# Mutating a minibinder against an XRE family transcriptional regulator

The target is an XRE family transcriptional regulator from Pseudomonadota.

Target sequence: MTEQSRARSIEQTSDEKHPLRNLVDRHNGDTVPVNRSLTLSTTVRQLRLAAGLTLNQLAKRSALAPSTLSKIENGQMSPTYDSIVSLASGLGVDVGELFEGKSVPAISGRRAITRRGEGIKHSTGHYDYEMLCTDLANKKFVPLLSEIKANSTQSFSAMISHAGEEFFYVLSGEVTLHTEHYAPARLGPGDSCYFDSTMGHALVSTGDEPATVLWICSQVSGALAE

Starting binder: MTPAERQALAARLGRQIRERLVEILQRLQDAGDDSPQTRKFYSEVQDFLVFLAHHQHDPEPLADTLAGVERLLDAVRRAQ

Co-folded model of the target and the binder:
């Protein structure tokens, strides 16, 4: 009966407000009945129709048989992970957008506020990220606050690349942006850069102090297939 | 480990994290859970998947994340 240990790993992402833990504690059958019109099958159908695509056209774009897509849209088949990724790519959306199942856009004009320090924190080896405005779904871009550690010689020995576009604005400190095709660029407070993420890239701190940037990452279709 | 080996491991861990998160989302949808907490979780997973696509390059934090997501998936499986 060690209920406390099962929640520990979520906290290892350095996010004291990580709501994945709330779902671990969920039990039961006393919740309000769910609006089932926004299941995965319904969402795929709605996005297809909104894009003006026939079943056959989406099937072709997703590299799925039309009969498979029909079964998915009718709730007769639970798609595999690879099929879900292919559908997202064919629809031009991220995989997560397939699961946001809202039945009612009863009110337009969505807004989310994240107070200082209350974002969801995640560390990689070189960066401490704070994900902002995570309680608002279907955003066209994902805003991050990123702290780049002072010792950037921790060896970005390989640049990364992926689908999408990124923008950053330097709030404090100095950074050097390394990208394919260009000489490294030094950037200080007030400087910004927009780049195509398919180009190999790495951002490192140039100075003795950590650097902080506001980082914007686009939605990407097919990114999960990589 | 070489830099290339680290990058390959990070990519594998990232894919495993994405697969587990998608299974969790499918199971929550299939169970009909539309609570405010579940809707917030959907949006956070959505943002996190975009984050992983842009920033997955260190295997150690990714391995820790995968372990946590696996425990969450086990809990979701047990609740069903």
């Amino acid at each position: 009966m060690t209920e406390q240990s099962r929640a520990r790993s979520i906290e290892q992402t350095s996010d004291e407000k990580h709501p994945l833990r709330n779902l671990v504690d969920r039990h039961n059958g006393d919740t309000v009945p769910v609006n089932r019109s926004l299941t995965l099958s319904t969402t795929v159908r709605q996005l297809r129709l909104a894009a003006g695509l026939t079943l056959n056209q989406l099937a072709k774009r997703s590299a799925l048989a039309p009969s498979t897509l029909s079964k998915i849209e009718n709730g007769q088949m639970s798609p595999t992970y690879d099929s879900i990724v292919s559908l997202a790519s064919g629809l031009g959306v991220d995989v997560g957008e397939l699961f946001e199942g809202k039945s009612v856009p009863a009110i337009s004009g969505r807004r989310a506020i994240t107070r200082r320090g209350e974002g969801i924190k995640h560390s990689t080896g070189h960066y401490d990220y704070e994900m902002l405005c995570t309680d608002l779904a279907n955003k066209k871009f994902v805003p991050l606050l990123s702290e780049i550690k002072a010792n950037s010689t921790q060896s970005f020995s390989a640049m990364i690349s992926h689908a999408g576009e990124e923008f950053f604005y330097v709030l404090s400190g100095e950074v050097t942006l390394h990208t394919e095709h260009y000489a490294p660029a030094r950037l200080g407070p007030g400087d910004s850069c927009y780049f195509d993420s398919t180009m190999g890239h790495a951002l490192v701190s140039t100075g003795d102090e950590p650097a902080t940037v506001l980082w914007i990452c686009s939605q990407v279709s097919g990114a999960l297939a990589e | 480990m070489t830099p290339a080996e680290r990058q390959a491991l990070a990519a594998r861990l990232g894919r495993q994290i994405r697969e587990r998160l998608v299974e969790i989302l499918q199971r929550l949808q299939d169970a009909g859970d539309d609570s405010p907490q579940t809707r917030k979780f959907y949006s956070e997973v959505q943002d996190f998947l975009v984050f992983l696509a842009h920033h997955q390059h260190d295997p150690e934090p990714l391995a820790d994340t995968l372990a946590g997501v696996e425990r969450l998936l086990d809990a979701v499986r047990r609740a069903q």

All structures and binding effects described here were computed, not measured.

## 1. F51L/H54Q

F51L/H54Q was predicted to bind far worse than the starting design, which remained the reference. In binder helix 2, F51 had rested against target H122, Y129 and L144, while H54 hydrogen-bonded to target H162, E166 and the S218 backbone. The variant could not be placed reliably. Removing both rings may have cost shape fit and polar contacts together.

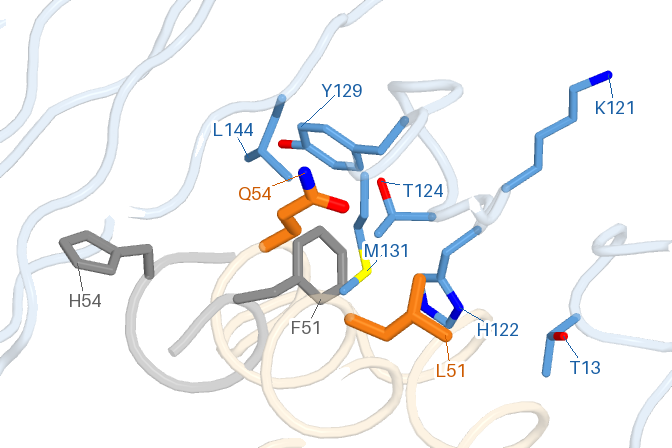
H54Q/F51L laid onto the earlier pose near target H122, Y129 and L144, with old side chains gray, new ones orange and target residues blue. Only one of the repeated predictions is pictured each time, with dashes for its possible hydrogen bonds; the description keeps to bonds found in a majority of the models.

## 2. F41T/G68F

Predicted binding was about the same with F41T/G68F, so the reference stood. At binder position 41, the smaller threonine kept target L23 but lost L20. In helix 3, F68 reached target D15, H18 and R21, where glycine had made no lasting contact. The pose shifted, and gains and losses may have cancelled.

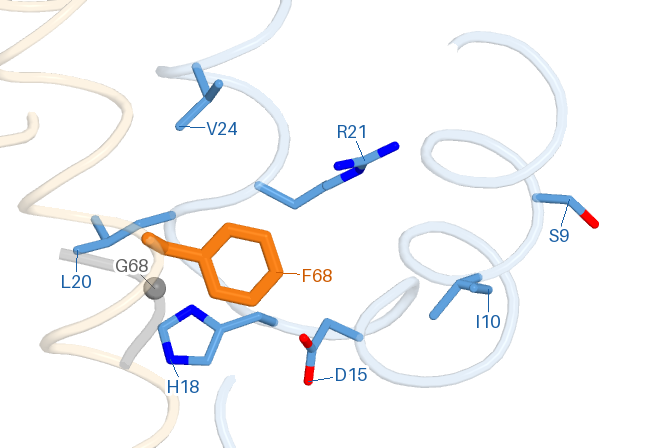
G68F with target D15, H18 and R21.

## 3. H54D/R71Q

H54D/R71Q was predicted to bind much worse and was dropped. No dependable pose emerged. Binder R71 had no stable target contact, so suspicion fell on H54, now replaced in two poor variants. Neither glutamine nor aspartate reproduces its ring, and aspartate would also bring a negative charge near target E166.

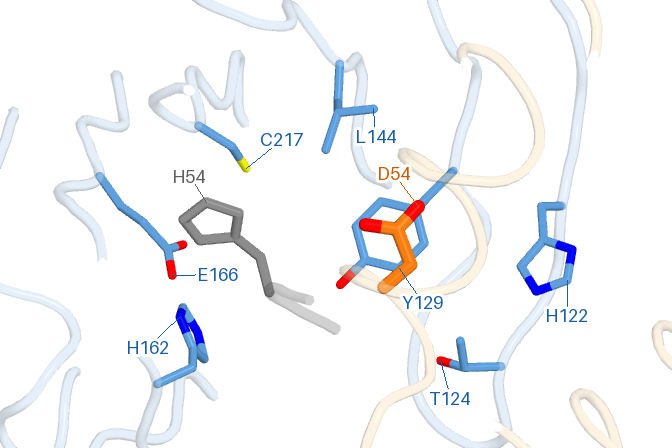
H54D laid onto the earlier pose near target H162, E166 and C217.

## 4. Q46N/L49I

With Q46N/L49I, predicted binding became far worse, and the starting design was kept. Binder Q46 had touched target G96 and hydrogen-bonded to the side chain and backbone of N138, while binder L49 only grazed G96. The new pose was uncertain. Asparagine may be too short for those bonds, though β-branched isoleucine could also have disturbed helix 2.

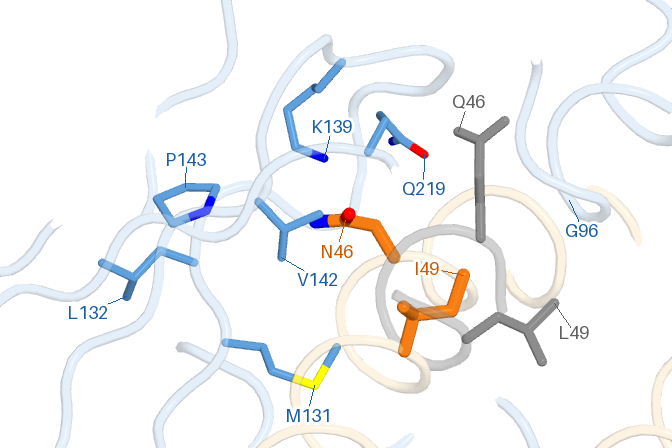
Q46N/L49I laid onto the earlier pose near target G96, K139 and V142.

## 5. Q26L/L28V

Q26L/L28V was predicted to bind about as well as the reference and was not adopted. In binder helix 1, L26 kept glutamine's contacts with target I84 and F99 but could not hydrogen-bond to the P79 backbone. Binder V28 lost a faint contact with target L23. A nonpolar side chain seemed acceptable beside I84 and F99, without evident benefit.

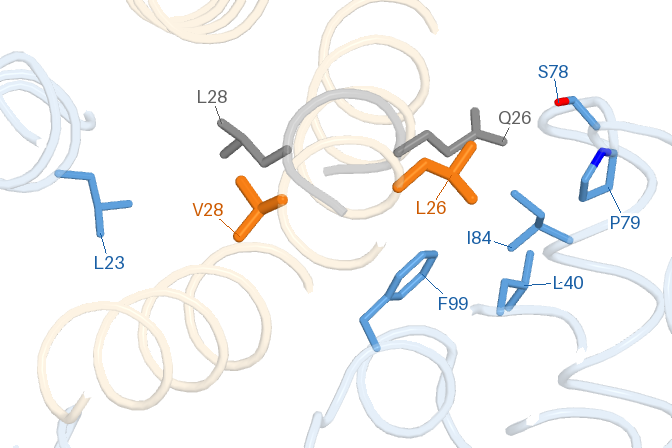
Q26L/L28V with target L23, P79, I84 and F99.

## 6. E19R/L49S

E19R/L49S was predicted to bind far worse, leaving the reference unchanged. Binder E19 had lain against target Y81, and the variant had no trustworthy pose. Reversing the charge near binder R15 and R18 might have destabilized helix 1. Alternatively, position 49 may need leucine's particular shape, since isoleucine there had also accompanied a large loss.

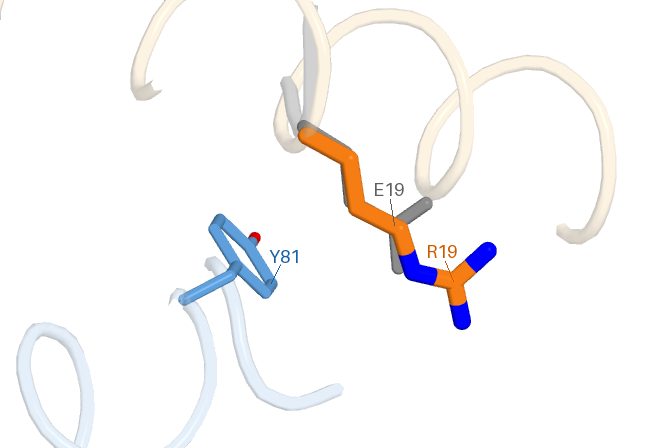
E19R laid onto the earlier pose beside target Y81.

## 7. K40R/D47S

K40R/D47S was predicted to bind better and became the reference. Binder R40, like the lysine before it, only brushed target D135. Binder D47 had formed a salt bridge with target K139 and touched T134 and V142, whereas S47 contacted M131. The pose shifted, bringing binder R18 to target E226 and binder L21 to target L224.

Despite the salt bridge, a carboxylate may have been costly among largely nonpolar neighbors, although the two mutations' effects could not be separated.

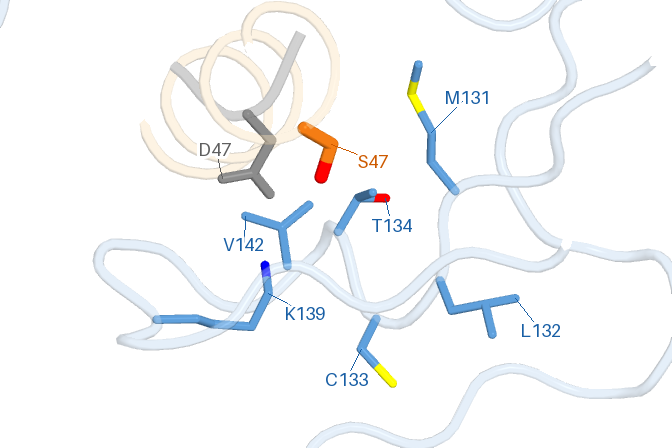
D47S with target M131, T134, K139 and V142.

## 8. E44Q/Q46N

Predicted binding was much worse for E44Q/Q46N, and the K40R/D47S reference stayed. There, binder E44 touched target I120, while binder Q46 hydrogen-bonded to the target's K139 backbone and lay against V142 and Q219. The variant's placement was unreliable. Q46N had now featured in two large losses, suggesting that glutamine's extra reach mattered.

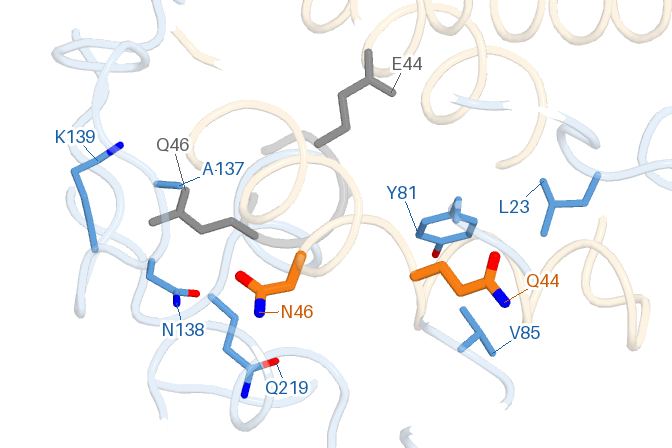
Q46N/E44Q with target A137, N138, K139 and Q219.

## 9. Q7W/S47Y

Q7W/S47Y was predicted to bind far better, and both mutations were carried forward. Binder S47 had reached only target M131. Y47 contacted M131, T134, K139, V142, P143 and L144, and hydrogen-bonded to the backbones of L132 and P143. Tyrosine suits such a site because its ring can cover nonpolar strand residues while its hydroxyl meets exposed backbone.

The pose shifted again, and binder R40 formed a salt bridge with target D135. Binder W7 made no persistent contact, where glutamine had grazed target A158, so Y47 was the likelier source of the gain.

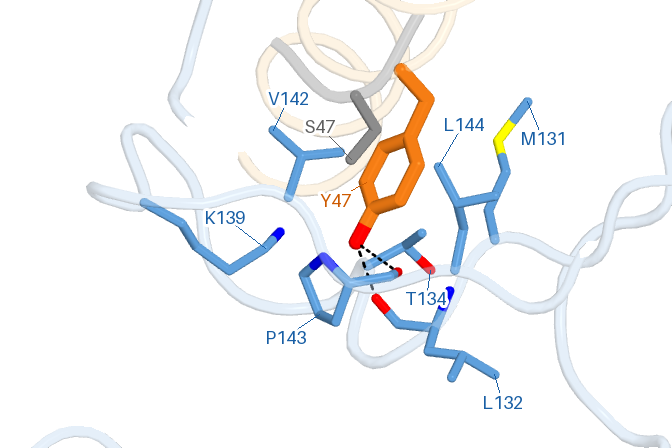
S47Y with target M131, L132, V142, P143 and L144.

## 10. R15K/E44D

R15K/E44D was predicted to bind worse and was set aside. Binder K15 preserved arginine's contact with target Y81 and its salt bridge to D82. The shorter binder D44 touched target M131 instead of I120. Binder S43 also lost its bond to the target's L136 backbone, and binder F48 left target M131. Aspartate, a poor helix former, may have unsettled helix 2, but a cost from K15 remained possible.

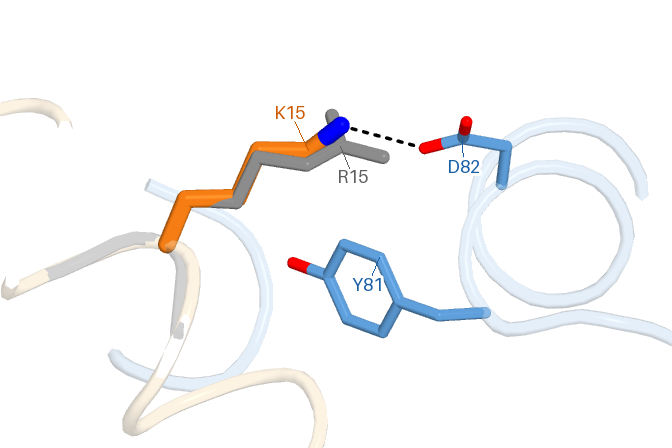
R15K with target Y81 and D82.

## 11. Q29V/H57Y

Q29V/H57Y was predicted to bind far worse, so the reference was retained. Binder Q29 had hydrogen-bonded to target T43 and the backbones of L38 and L98, while touching T39 and F99. Binder H57, in a loop, had contacted target A158. No convincing pose was found. Valine's short, nonpolar side chain cannot make those bonds, which made it the likelier cause.

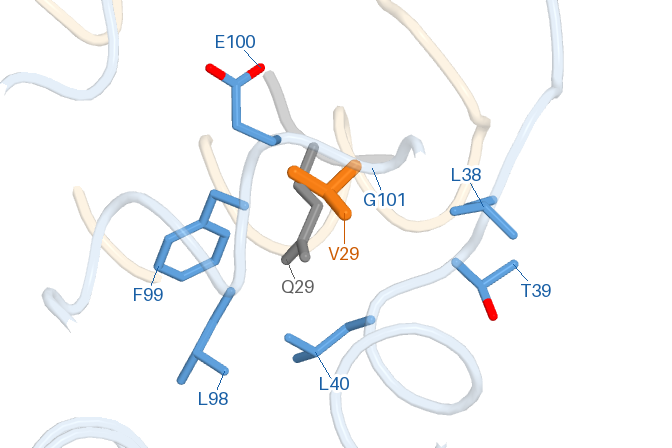
Q29V with target L38, T39, L98 and F99.

## 12. R18F/D64T

A large drop in predicted binding followed R18F/D64T, and neither mutation was kept. Binder R18 had spanned target Y81, L224 and E226 and hydrogen-bonded to the A223 backbone. In a shifted pose, F18 sat against target Y81, V85 and V95, and binder L25 lost target L224. Binder T64 also lacked aspartate's contact with target T124. The new hydrophobic contacts apparently did not make up for the lost hold on the target's C-terminal end and T124.

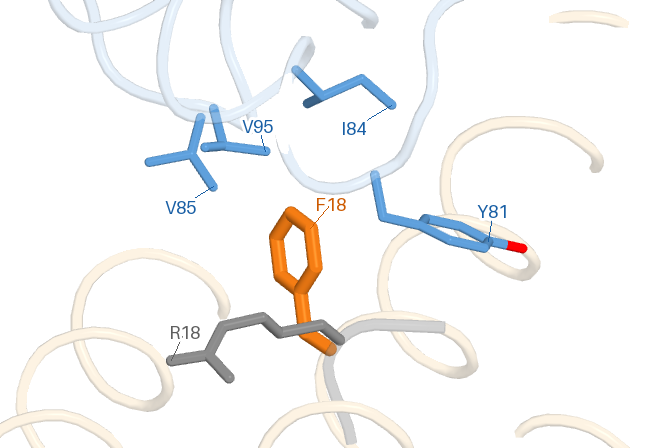
R18F with target Y81, V85 and V95, the old binder laid onto the new pose.

## 13. Q29H/R39Q

Q29H/R39Q left predicted binding essentially unchanged, and the reference stayed. Binder H29 kept the hydrogen bonds to target T43 and the L38 backbone, and bonded to the T39 and F99 backbones in place of L98. Binder Q39 touched target A137 as arginine had. Set beside the valine variant, this suggested that position 29 needed reach and hydrogen bonding, which histidine could also supply.

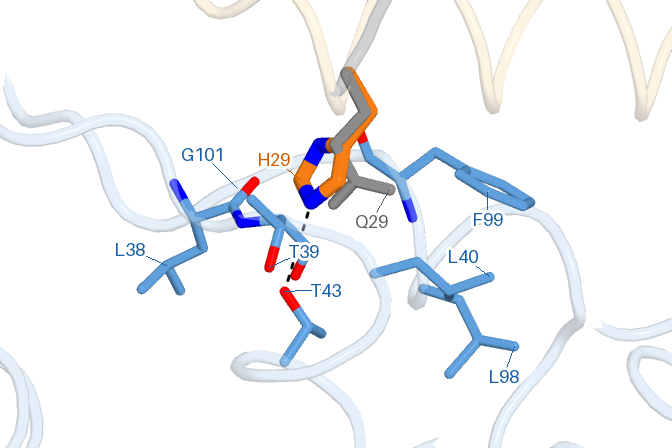
Q29H with target L38, T39, T43 and F99.

## 14. E44Q/F48M

E44Q/F48M was predicted to bind better and became the new reference. Binder Q44 still touched target I120, while M48 only skimmed target H122 and M131, where phenylalanine had made fuller contact. Binder F51 gained target L144 and binder Q29 gained target L40, though binder Y47 lost its bond to the target's P143 backbone.

These contacts did not clearly explain the gain. Removing a charge beside I120 or using a more flexible side chain at 48 could have helped. E44Q's presence here also pointed further toward Q46N as the problem in variant 8.

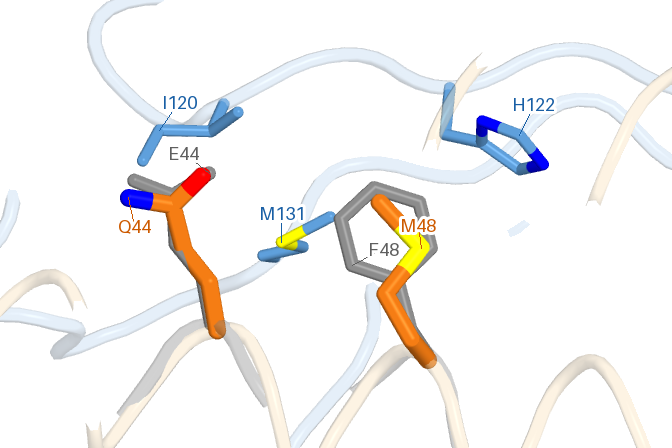
E44Q/F48M with target I120, H122 and M131.

## 15. R6Y/Y47A

R6Y/Y47A was predicted to bind worse and was not taken forward. Binder A47 retained only target M131, giving up tyrosine's broad contacts and its bond to the L132 backbone. Binder H54 also lost target Y129. At binder position 6, only a glancing contact with target S157 disappeared. Together with variant 9, this supported a real contribution from Y47 in the models.

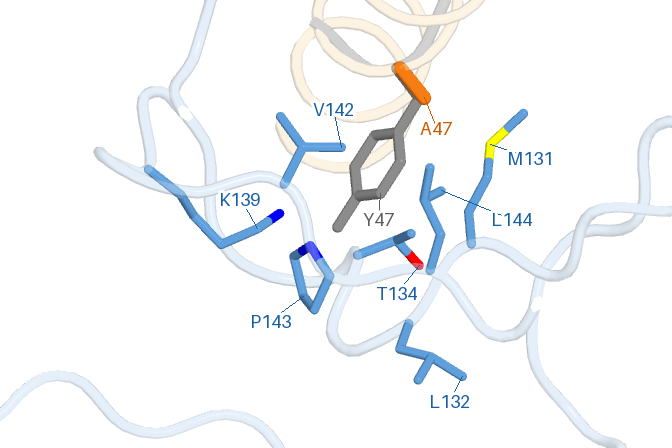
Y47A with target M131, L132, V142 and L144.

## 16. S43I/D64H

Predicted binding was far worse with S43I/D64H, so the reference held. Binder S43 had hydrogen-bonded to target K139 and the backbones of T134 and L136. I43 lay along the target's T134–A137 loop without those bonds, and binder Q46 lost target N138. A bulky nonpolar group probably fitted poorly against this polar backbone. However, binder H64 also lost aspartate's bond to the target's G125 backbone while still touching T124, and both variants replacing D64 had fared badly.

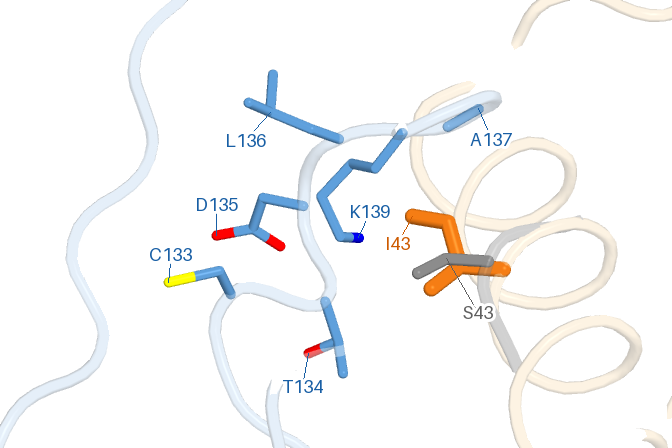
S43I with target T134, D135, L136, A137 and K139.

## The final design

Variant 14 was the best overall and was predicted to bind far better than the start. It carried Q7W/K40R/E44Q/D47Y/F48M.

Final binder: MTPAERWALAARLGRQIRERLVEILQRLQDAGDDSPQTRRFYSQVQYMLVFLAHHQHDPEPLADTLAGVERLLDAVRRAQ

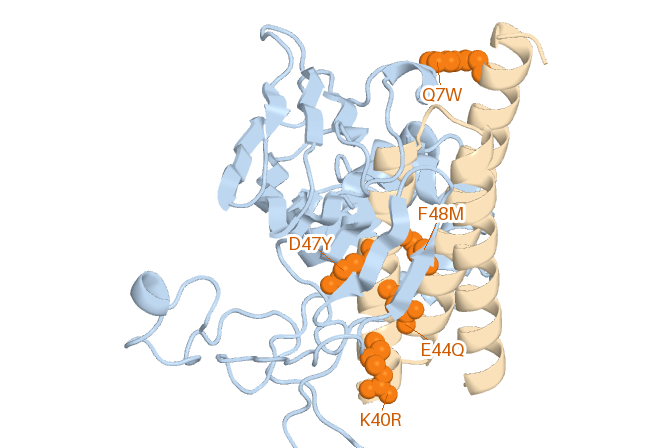
The whole final complex, with the target pale blue, the binder pale orange and side chains that differ from the start as orange spheres.

## What the target wants from a binder

In binder helix 2, the predictions favored tyrosine at 47, covering target M131, V142 and L144 and bonding to the L132 backbone. Aspartate, serine and alanine there belonged to designs with weaker predicted binding. Nearby, they favored a small hydrogen-bonding S43 against the target's T134–L136 loop, a full-length Q46 reaching target N138 and K139, and R40 paired with target D135. Q44 and M48 were favored as a pair. Retaining L49 near target V220 and L224, and the rings of F51 and H54 near target Y129, also looked prudent.

In binder helix 1, the models placed nonpolar L21, V22 and L25 on the patch formed by target Y81, I84, F99 and L224. Around it, they favored R15 opposite target D82, R18 reaching the target's C-terminal end, and glutamine or histidine at 29 for target T43 and nearby backbone. In helix 3, they favored keeping D64 beside target T124 and G125.

The predictions argued against shortening binder side chains 44 and 46, replacing H54 with glutamine or aspartate, and putting hydrophobic residues at 18, 29 or 43. Every mutation was tested with a partner, so these single-position preferences remain inferences.